# Fitting a minibinder to a DUF192 protein

Target, a DUF192 domain-containing protein from Acidobacteriota: MATQKPNRFYVYNTTRETFVATEAKLADGYVSRLVGLLGKTRRWARPGQGLWIVPSHGVHTIGMLFAIDLVFLDRDGRVVHTEEYVRPFRISRVTLKAQSVLELPPYTVFRSGTQVGDRLEIGKVDGRPGVTMDDRAPAR

Starting minibinder, 67 residues: MSKLEELAYDLAYASRGPLPGKSLDEMIRIIARRYGLTPEEYAEFRRLAHKYHPEALAEEAEEERRQ

Computed backbone of the complex, before any changes:
Amino acid sequence: MATQKPNRFYVYNTTRETFVATEAKLADGYVSRLVGLLGKTRRWARPGQGLWIVPSHGVHTIGMLFAIDLVFLDRDGRVVHTEEYVRPFRISRVTLKAQSVLELPPYTVFRSGTQVGDRLEIGKVDGRPGVTMDDRAPAR
Amino acid sequence: MSKLEELAYDLAYASRGPLPGKSLDEMIRIIARRYGLTPEEYAEFRRLAHKYHPEALAEEAEEERRQ
Repeated sequence: MATQKPNRFYVYNTTRETFVATEAKLADGYVSRLVGLLGKTRRWARPGQGLWIVPSHGVHTIGMLFAIDLVFLDRDGRVVHTEEYVRPFRISRVTLKAQSVLELPPYTVFRSGTQVGDRLEIGKVDGRPGVTMDDRAPAR
Repeated sequence: MSKLEELAYDLAYASRGPLPGKSLDEMIRIIARRYGLTPEEYAEFRRLAHKYHPEALAEEAEEERRQ
């Protein structure tokens, strides 16, 4: 029986050749975007975790219990802004250049070497049967 | 908990598991430089990070046993 983790996404920095996340969740509904990481503890903040909030031009950490990193992406997956070690009870920069935001464990930006201008690739993880974000044209 | 303790505690928990990238000691150096820690603060930060890291790993191992 398949007991895989549904709706998990990898986030790979193709510019730096490093993983930003290996099992991120997508938050694309009104409630999920509003809730974010509310109620999570540092146990959530394992390397490889993340929350990809789409659409988003900015986020807040009001009600959070630990610090996080933020990576802001444009429509093409390019990094337009980063914020490192954002403590609870803050409001991030708000910018229309960003079309989505990744909420990540603290220190993820440093660990991955991610910088503004880098290109991130986001795709679905093998932990879900029949799902892949590899939309490349079939080899012929 | 002091700012230094908080930084070290969060680093220890964020350093659980085999994500490719920088080691705990490399991360300690990067963070200390980023925040401009004095030599005394660096020594304390390093000590705290190494104190908390095994605790974070042990807590993760206990959680897995409860499954």

The target site combines a basic patch (R42, R43, R46) with an aromatic surface (Y85, Y107, F110), bordered by E84, R87 and R111. The binder meets it with three helices and a loop.

All structures and binding changes here are computed predictions, not measurements. Each round modifies the best design so far, and only rounds that improve on it carry forward.

## Helix 1 and the adjoining loop

Problem: Binder K3 grazes target R87, and Y9 rests against target R42. What do K3->R and Y9->L do?

Solution: Predicted affinity is much higher, and both stay. R3 has no steady contact, L9 still meets R42, and binder Y13 gains target R43. Leucine may let the helix settle better, though neither substitution is tested alone.

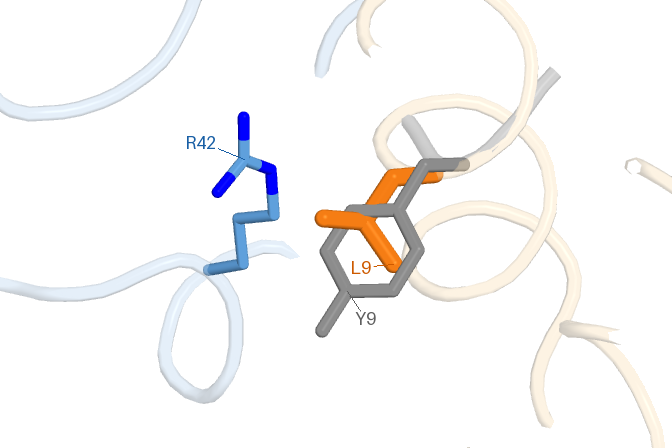
Y9->L beside target R42, with the old side chain gray, the new one orange and the target blue. Here and below, any dashes link polar atoms that lie close in one sampled model; the text counts only contacts that most of the models share.

Problem: Binder L11 touches target Y107, and A14 touches target P106. How do L11->W and A14->I fare?

Solution: Predicted binding is much weaker. Both contacts persist and I14 adds target A45, but binder R16 loses its hydrogen bonds to the target's R42 and R43 backbone. The added bulk may displace the loop.

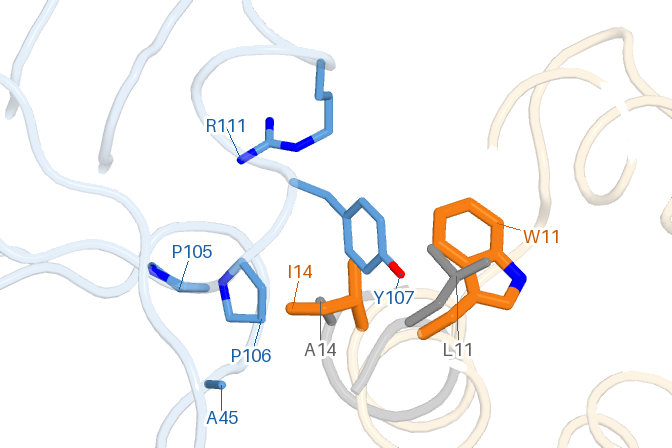
L11->W and A14->I near target A45, P106 and Y107.

Problem: Binder L19 lies against target P47, while R34 pairs with target E84 and touches F110. What follows from L19->A and R34->E?

Solution: This is a far poorer predicted binder, with no reliable bound arrangement. Glutamate probably repels E84, and alanine may be too short to reach P47.

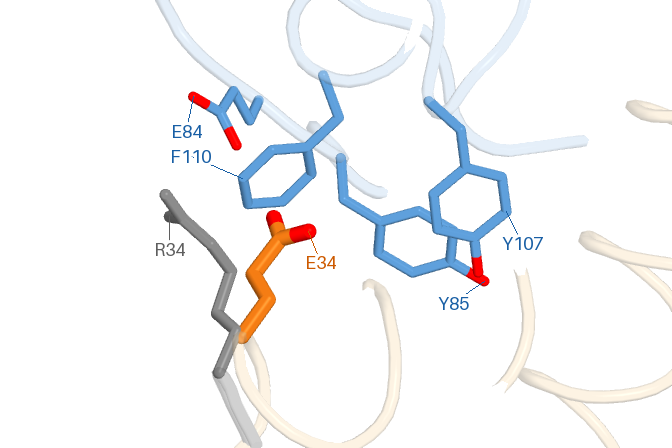
R34->E overlaid on the earlier pose, near target E84 and F110.

Problem: Binder P20 has no steady partner, and I30 contacts target F110. What about P20->Y with I30->L?

Solution: Predicted binding is stronger, and both carry forward. Y20 hydrogen-bonds to the backbone of target F19 and V20 and touches target R111 and S112, while L30 keeps F110. Tyrosine plausibly gives the loop another anchor.

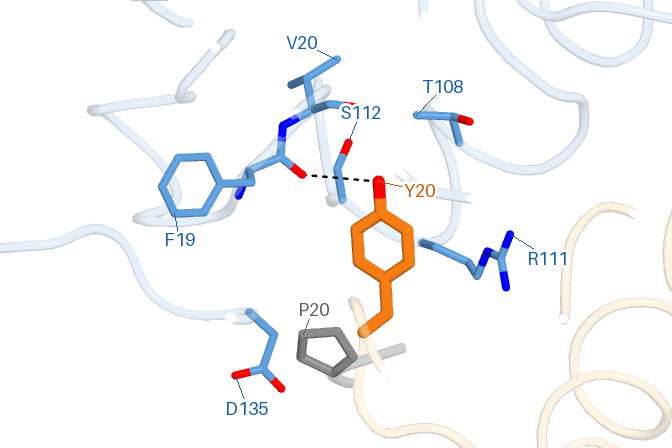
P20->Y near target F19, V20, R111 and S112.

## The target's tyrosines and the binder's loop

Problem: Binder L7 leans on target Y85 and makes backbone hydrogen bonds to Y85 and Y107; P54 has no steady contact. What comes of L7->E and P54->A?

Solution: The pair is expected to enhance affinity and is kept. E7 touches both tyrosines and hydrogen-bonds to Y107, while A54 remains unengaged. Glutamate's carbon stem and polar tip may suit tyrosine, although alanine could also steady helix 3.

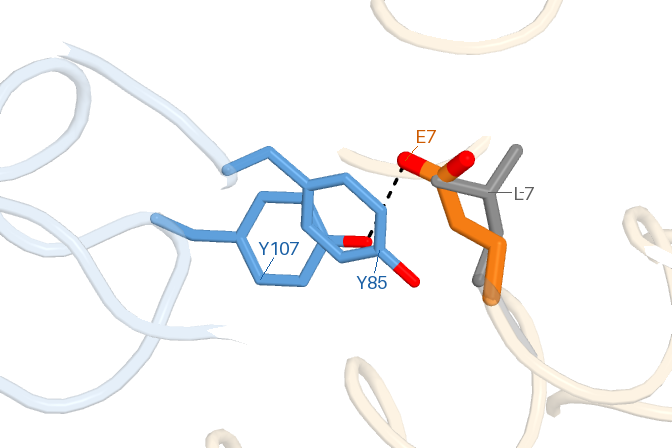
L7->E beside target Y85 and Y107.

Problem: Binder L19 touches target P47, and Y20 now lies against target F19 and D135. How do L19->F and Y20->E compare?

Solution: Predicted affinity is lower. The new phenylalanine reaches target P47 and R111, but E20 only brushes the target. Losing the tyrosine ring may outweigh the added contact.

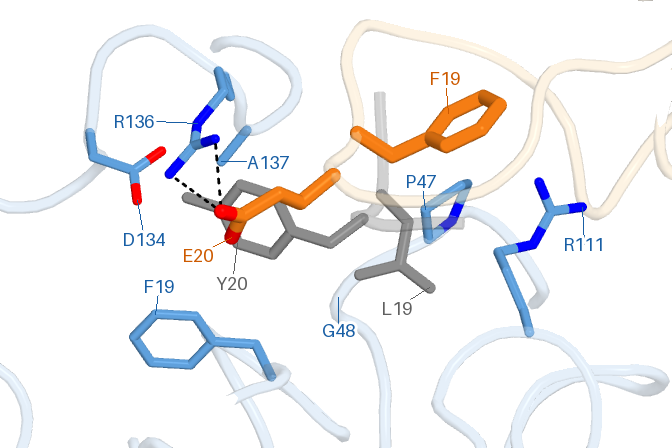
L19->F and Y20->E near target F19, P47 and R111.

Problem: Binder L9 meets target R42, L19 meets target P47, and E63 pairs with target R43. What happens with L9->V, L19->F and E63->G?

Solution: Predicted binding is weaker. V9 keeps R42, the phenylalanine trades P47 for target R111, and G63 loses the salt bridge. Valine and glycine may also destabilize their helices.

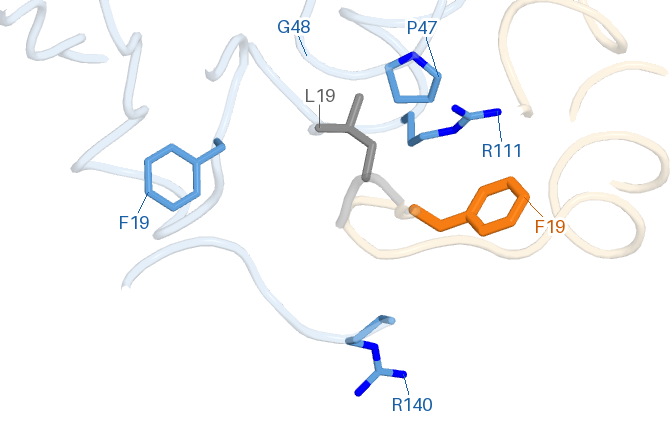
L19->F near target P47 and R111.

Problem: Binder E7 contacts target Y85 and Y107, and Y20 contacts target F19 and D135. What do the reversions E7->L and Y20->P do?

Solution: They are expected to reduce affinity. L7 keeps Y85 but holds Y107 only through a backbone hydrogen bond, and P20 disengages. This suggests that E7, Y20 or both contribute to the earlier gains.

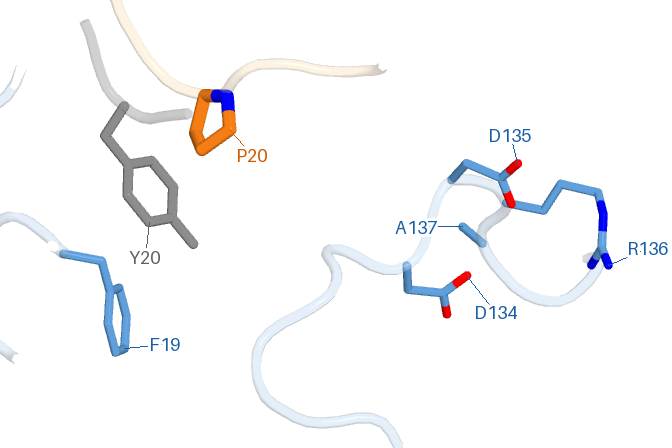
Y20->P near target F19 and D135.

Problem: Binder D10 forms a salt bridge with target R42 and hydrogen-bonds to target Y85, with E7 and Y20 placed as before. What about E7->F, D10->S and Y20->Q?

Solution: Predicted affinity is far lower, and no convincing complex emerges. Removing two acidic side chains probably dismantles a polar network, though losing Y20 may contribute.

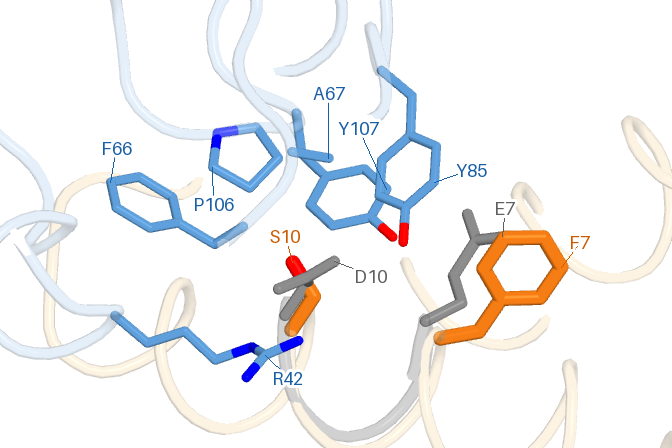
E7->F and D10->S overlaid on the earlier pose, near target R42, Y85 and Y107.

## Around target P106

Problem: Binder Y13 rests on target R42 and R43, while A14 touches P106 and makes a backbone hydrogen bond to R111. How do Y13->D and A14->I fare?

Solution: Predicted binding is much weaker, and the binder's placement is uncertain. Aspartate complements arginine's charge but lacks tyrosine's broad surface, and isoleucine may crowd P106.

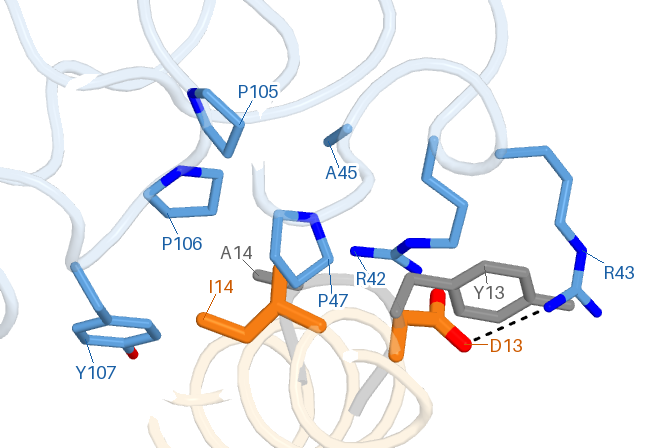
Y13->D and A14->I near target R42, R43 and P106.

Problem: Binder R3, L11 and A14 touch target R87, Y107 and P106, respectively. What follows from R3->W, L11->F and A14->I?

Solution: The result is a much poorer predicted binder. W3 and F11 keep their partners, while I14 meets target P47, P105, Y107 and R111. The binder shifts and its S15 loses a hydrogen bond to R111, suggesting crowding.

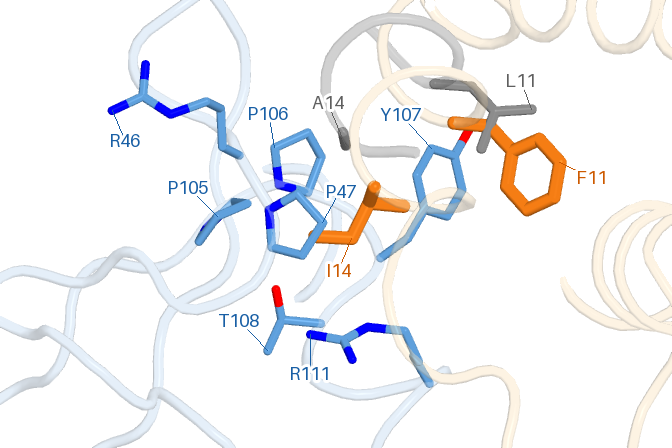
L11->F and A14->I near target P47, P106, Y107 and R111.

## Helices 1 and 2 on the aromatic surface

Problem: Binder L30 touches target F110, E60 pairs with target R46, and R65 has no steady partner. What do L30->R, E60->D and R65->A bring?

Solution: Predicted affinity is higher, and all three stay. R30 keeps F110 and takes over the salt bridge to target E84 from binder R34. D60 pairs with target R43, and A65 stays unengaged. Arginine may help by combining packing with charge, but its contribution is not isolated.

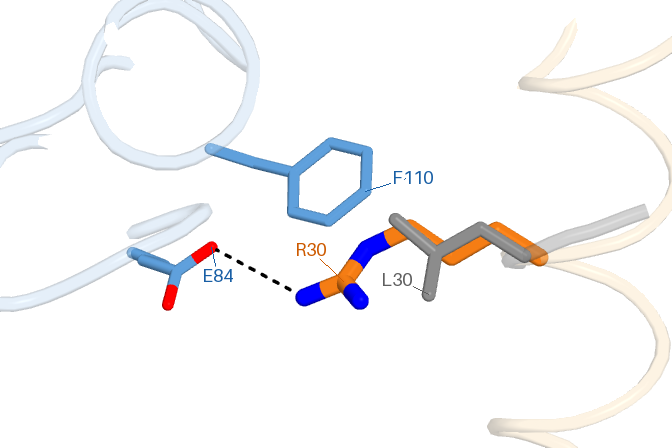
L30->R beside target E84 and F110.

Problem: Binder D10 links target R42 and Y85, L11 meets Y107, and R34 now only skims E84 and Y85. What happens with D10->L, L11->Y and R34->M?

Solution: Predicted binding is far weaker, without a dependable pose. Leucine cannot replace aspartate's polar bonds, and tyrosine may overfill position 11.

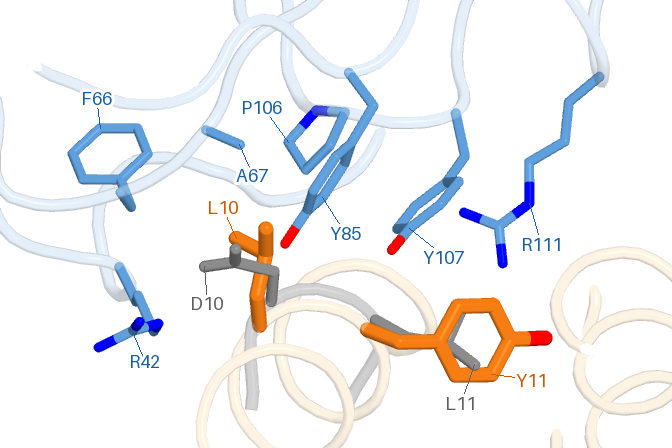
D10->L and L11->Y overlaid on the earlier pose, near target R42, Y85 and Y107.

Problem: Binder E7 engages target Y85 and Y107, while M27 spans target Y107, F110 and R111. How do E7->V and M27->Y compare?

Solution: They are expected to reduce affinity sharply. Both positions lose Y107 while keeping their other partners. Long, flexible side chains may reach that ring more easily.

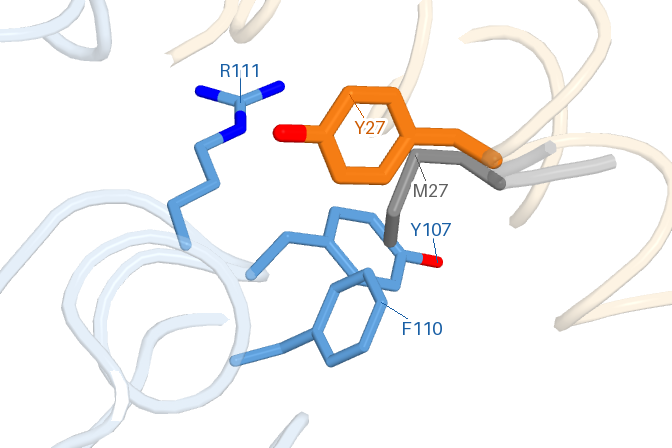
M27->Y near target Y107, F110 and R111.

Problem: Binder L9 sits against target R42, and L11 against target Y107. What about L9->V with L11->E?

Solution: Predicted affinity is much lower, and the binder cannot be placed reliably. Burying a charge at position 11 is a likely cost, though valine may share the blame.

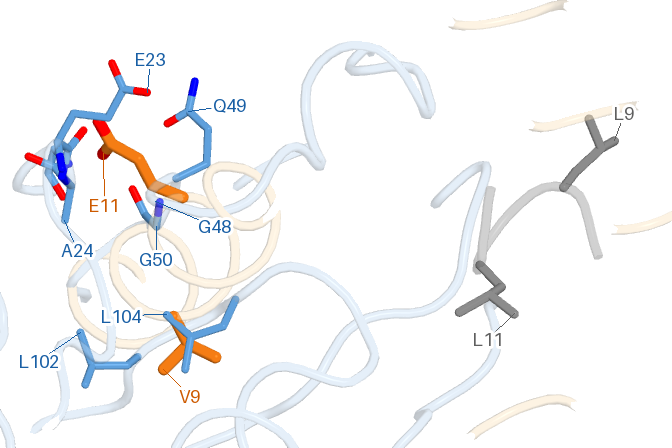
L9->V and L11->E overlaid on the earlier pose, with target residues including K25, Q49 and L104.

Problem: Binder I31 contacts target Y107, and terminal Q67 has no steady partner. What comes of I31->K and Q67->Y?

Solution: This is a far poorer predicted binder. K31 touches target Y85 and Y107, and Y67 remains unengaged. Binder E7 leaves Y107 for target R87, and S15 loses its bond to R111. Lysine's charge may disrupt the aromatic cluster.

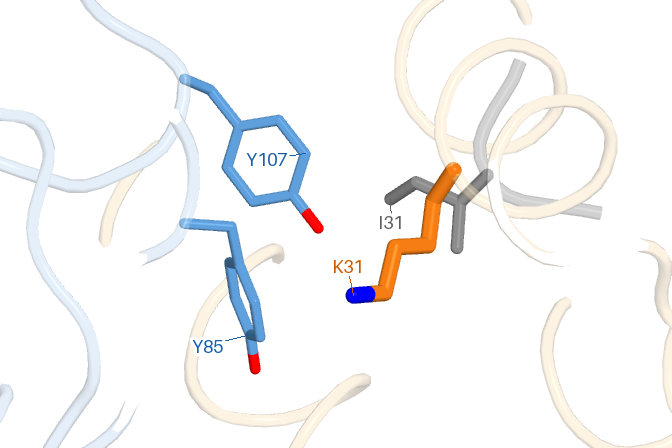
I31->K beside target Y85 and Y107.

## The whole interface

The best design overall carries K3->R, L7->E, Y9->L, P20->Y, I30->R, P54->A, E60->D and R65->A. Its predicted binding is much stronger than the starting design's, and its interface is modelled with confidence.

Final sequence: MSRLEEEALDLAYASRGPLYGKSLDEMIRRIARRYGLTPEEYAEFRRLAHKYHAEALAEDAEEEARQ

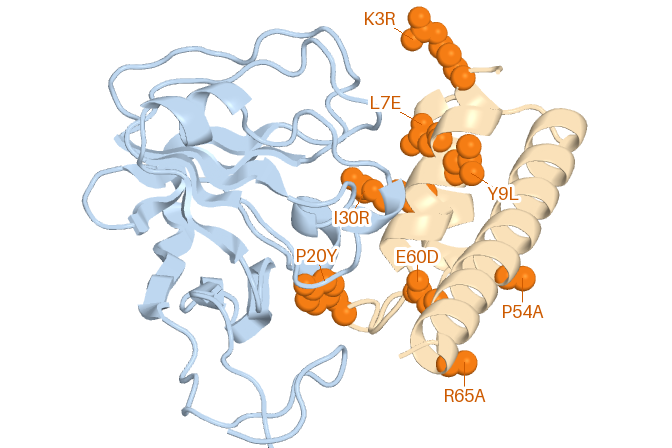
The final complex, with the target pale blue, the binder pale orange and changed side chains as orange spheres.

Because substitutions come in groups, preferences at single positions are inferences. On binder helix 1, the predictions favor acidic E7 and D10 facing the target's tyrosines and R42, leucines at 9 and 11, aromatic Y13 and small A14. In the loop, they favor a tyrosine at 20, alongside hydrogen bonds from S15 and R16.

On helix 2, they favor nonpolar M27 and I31 against target Y107, with an arginine reaching target E84 and F110. On helix 3, acidic residues at 59 and 60 complement target R43. The predictions argue against extra bulk at binder positions 11 and 14, charge at 11 or 31, an acid facing target E84, and giving up D10.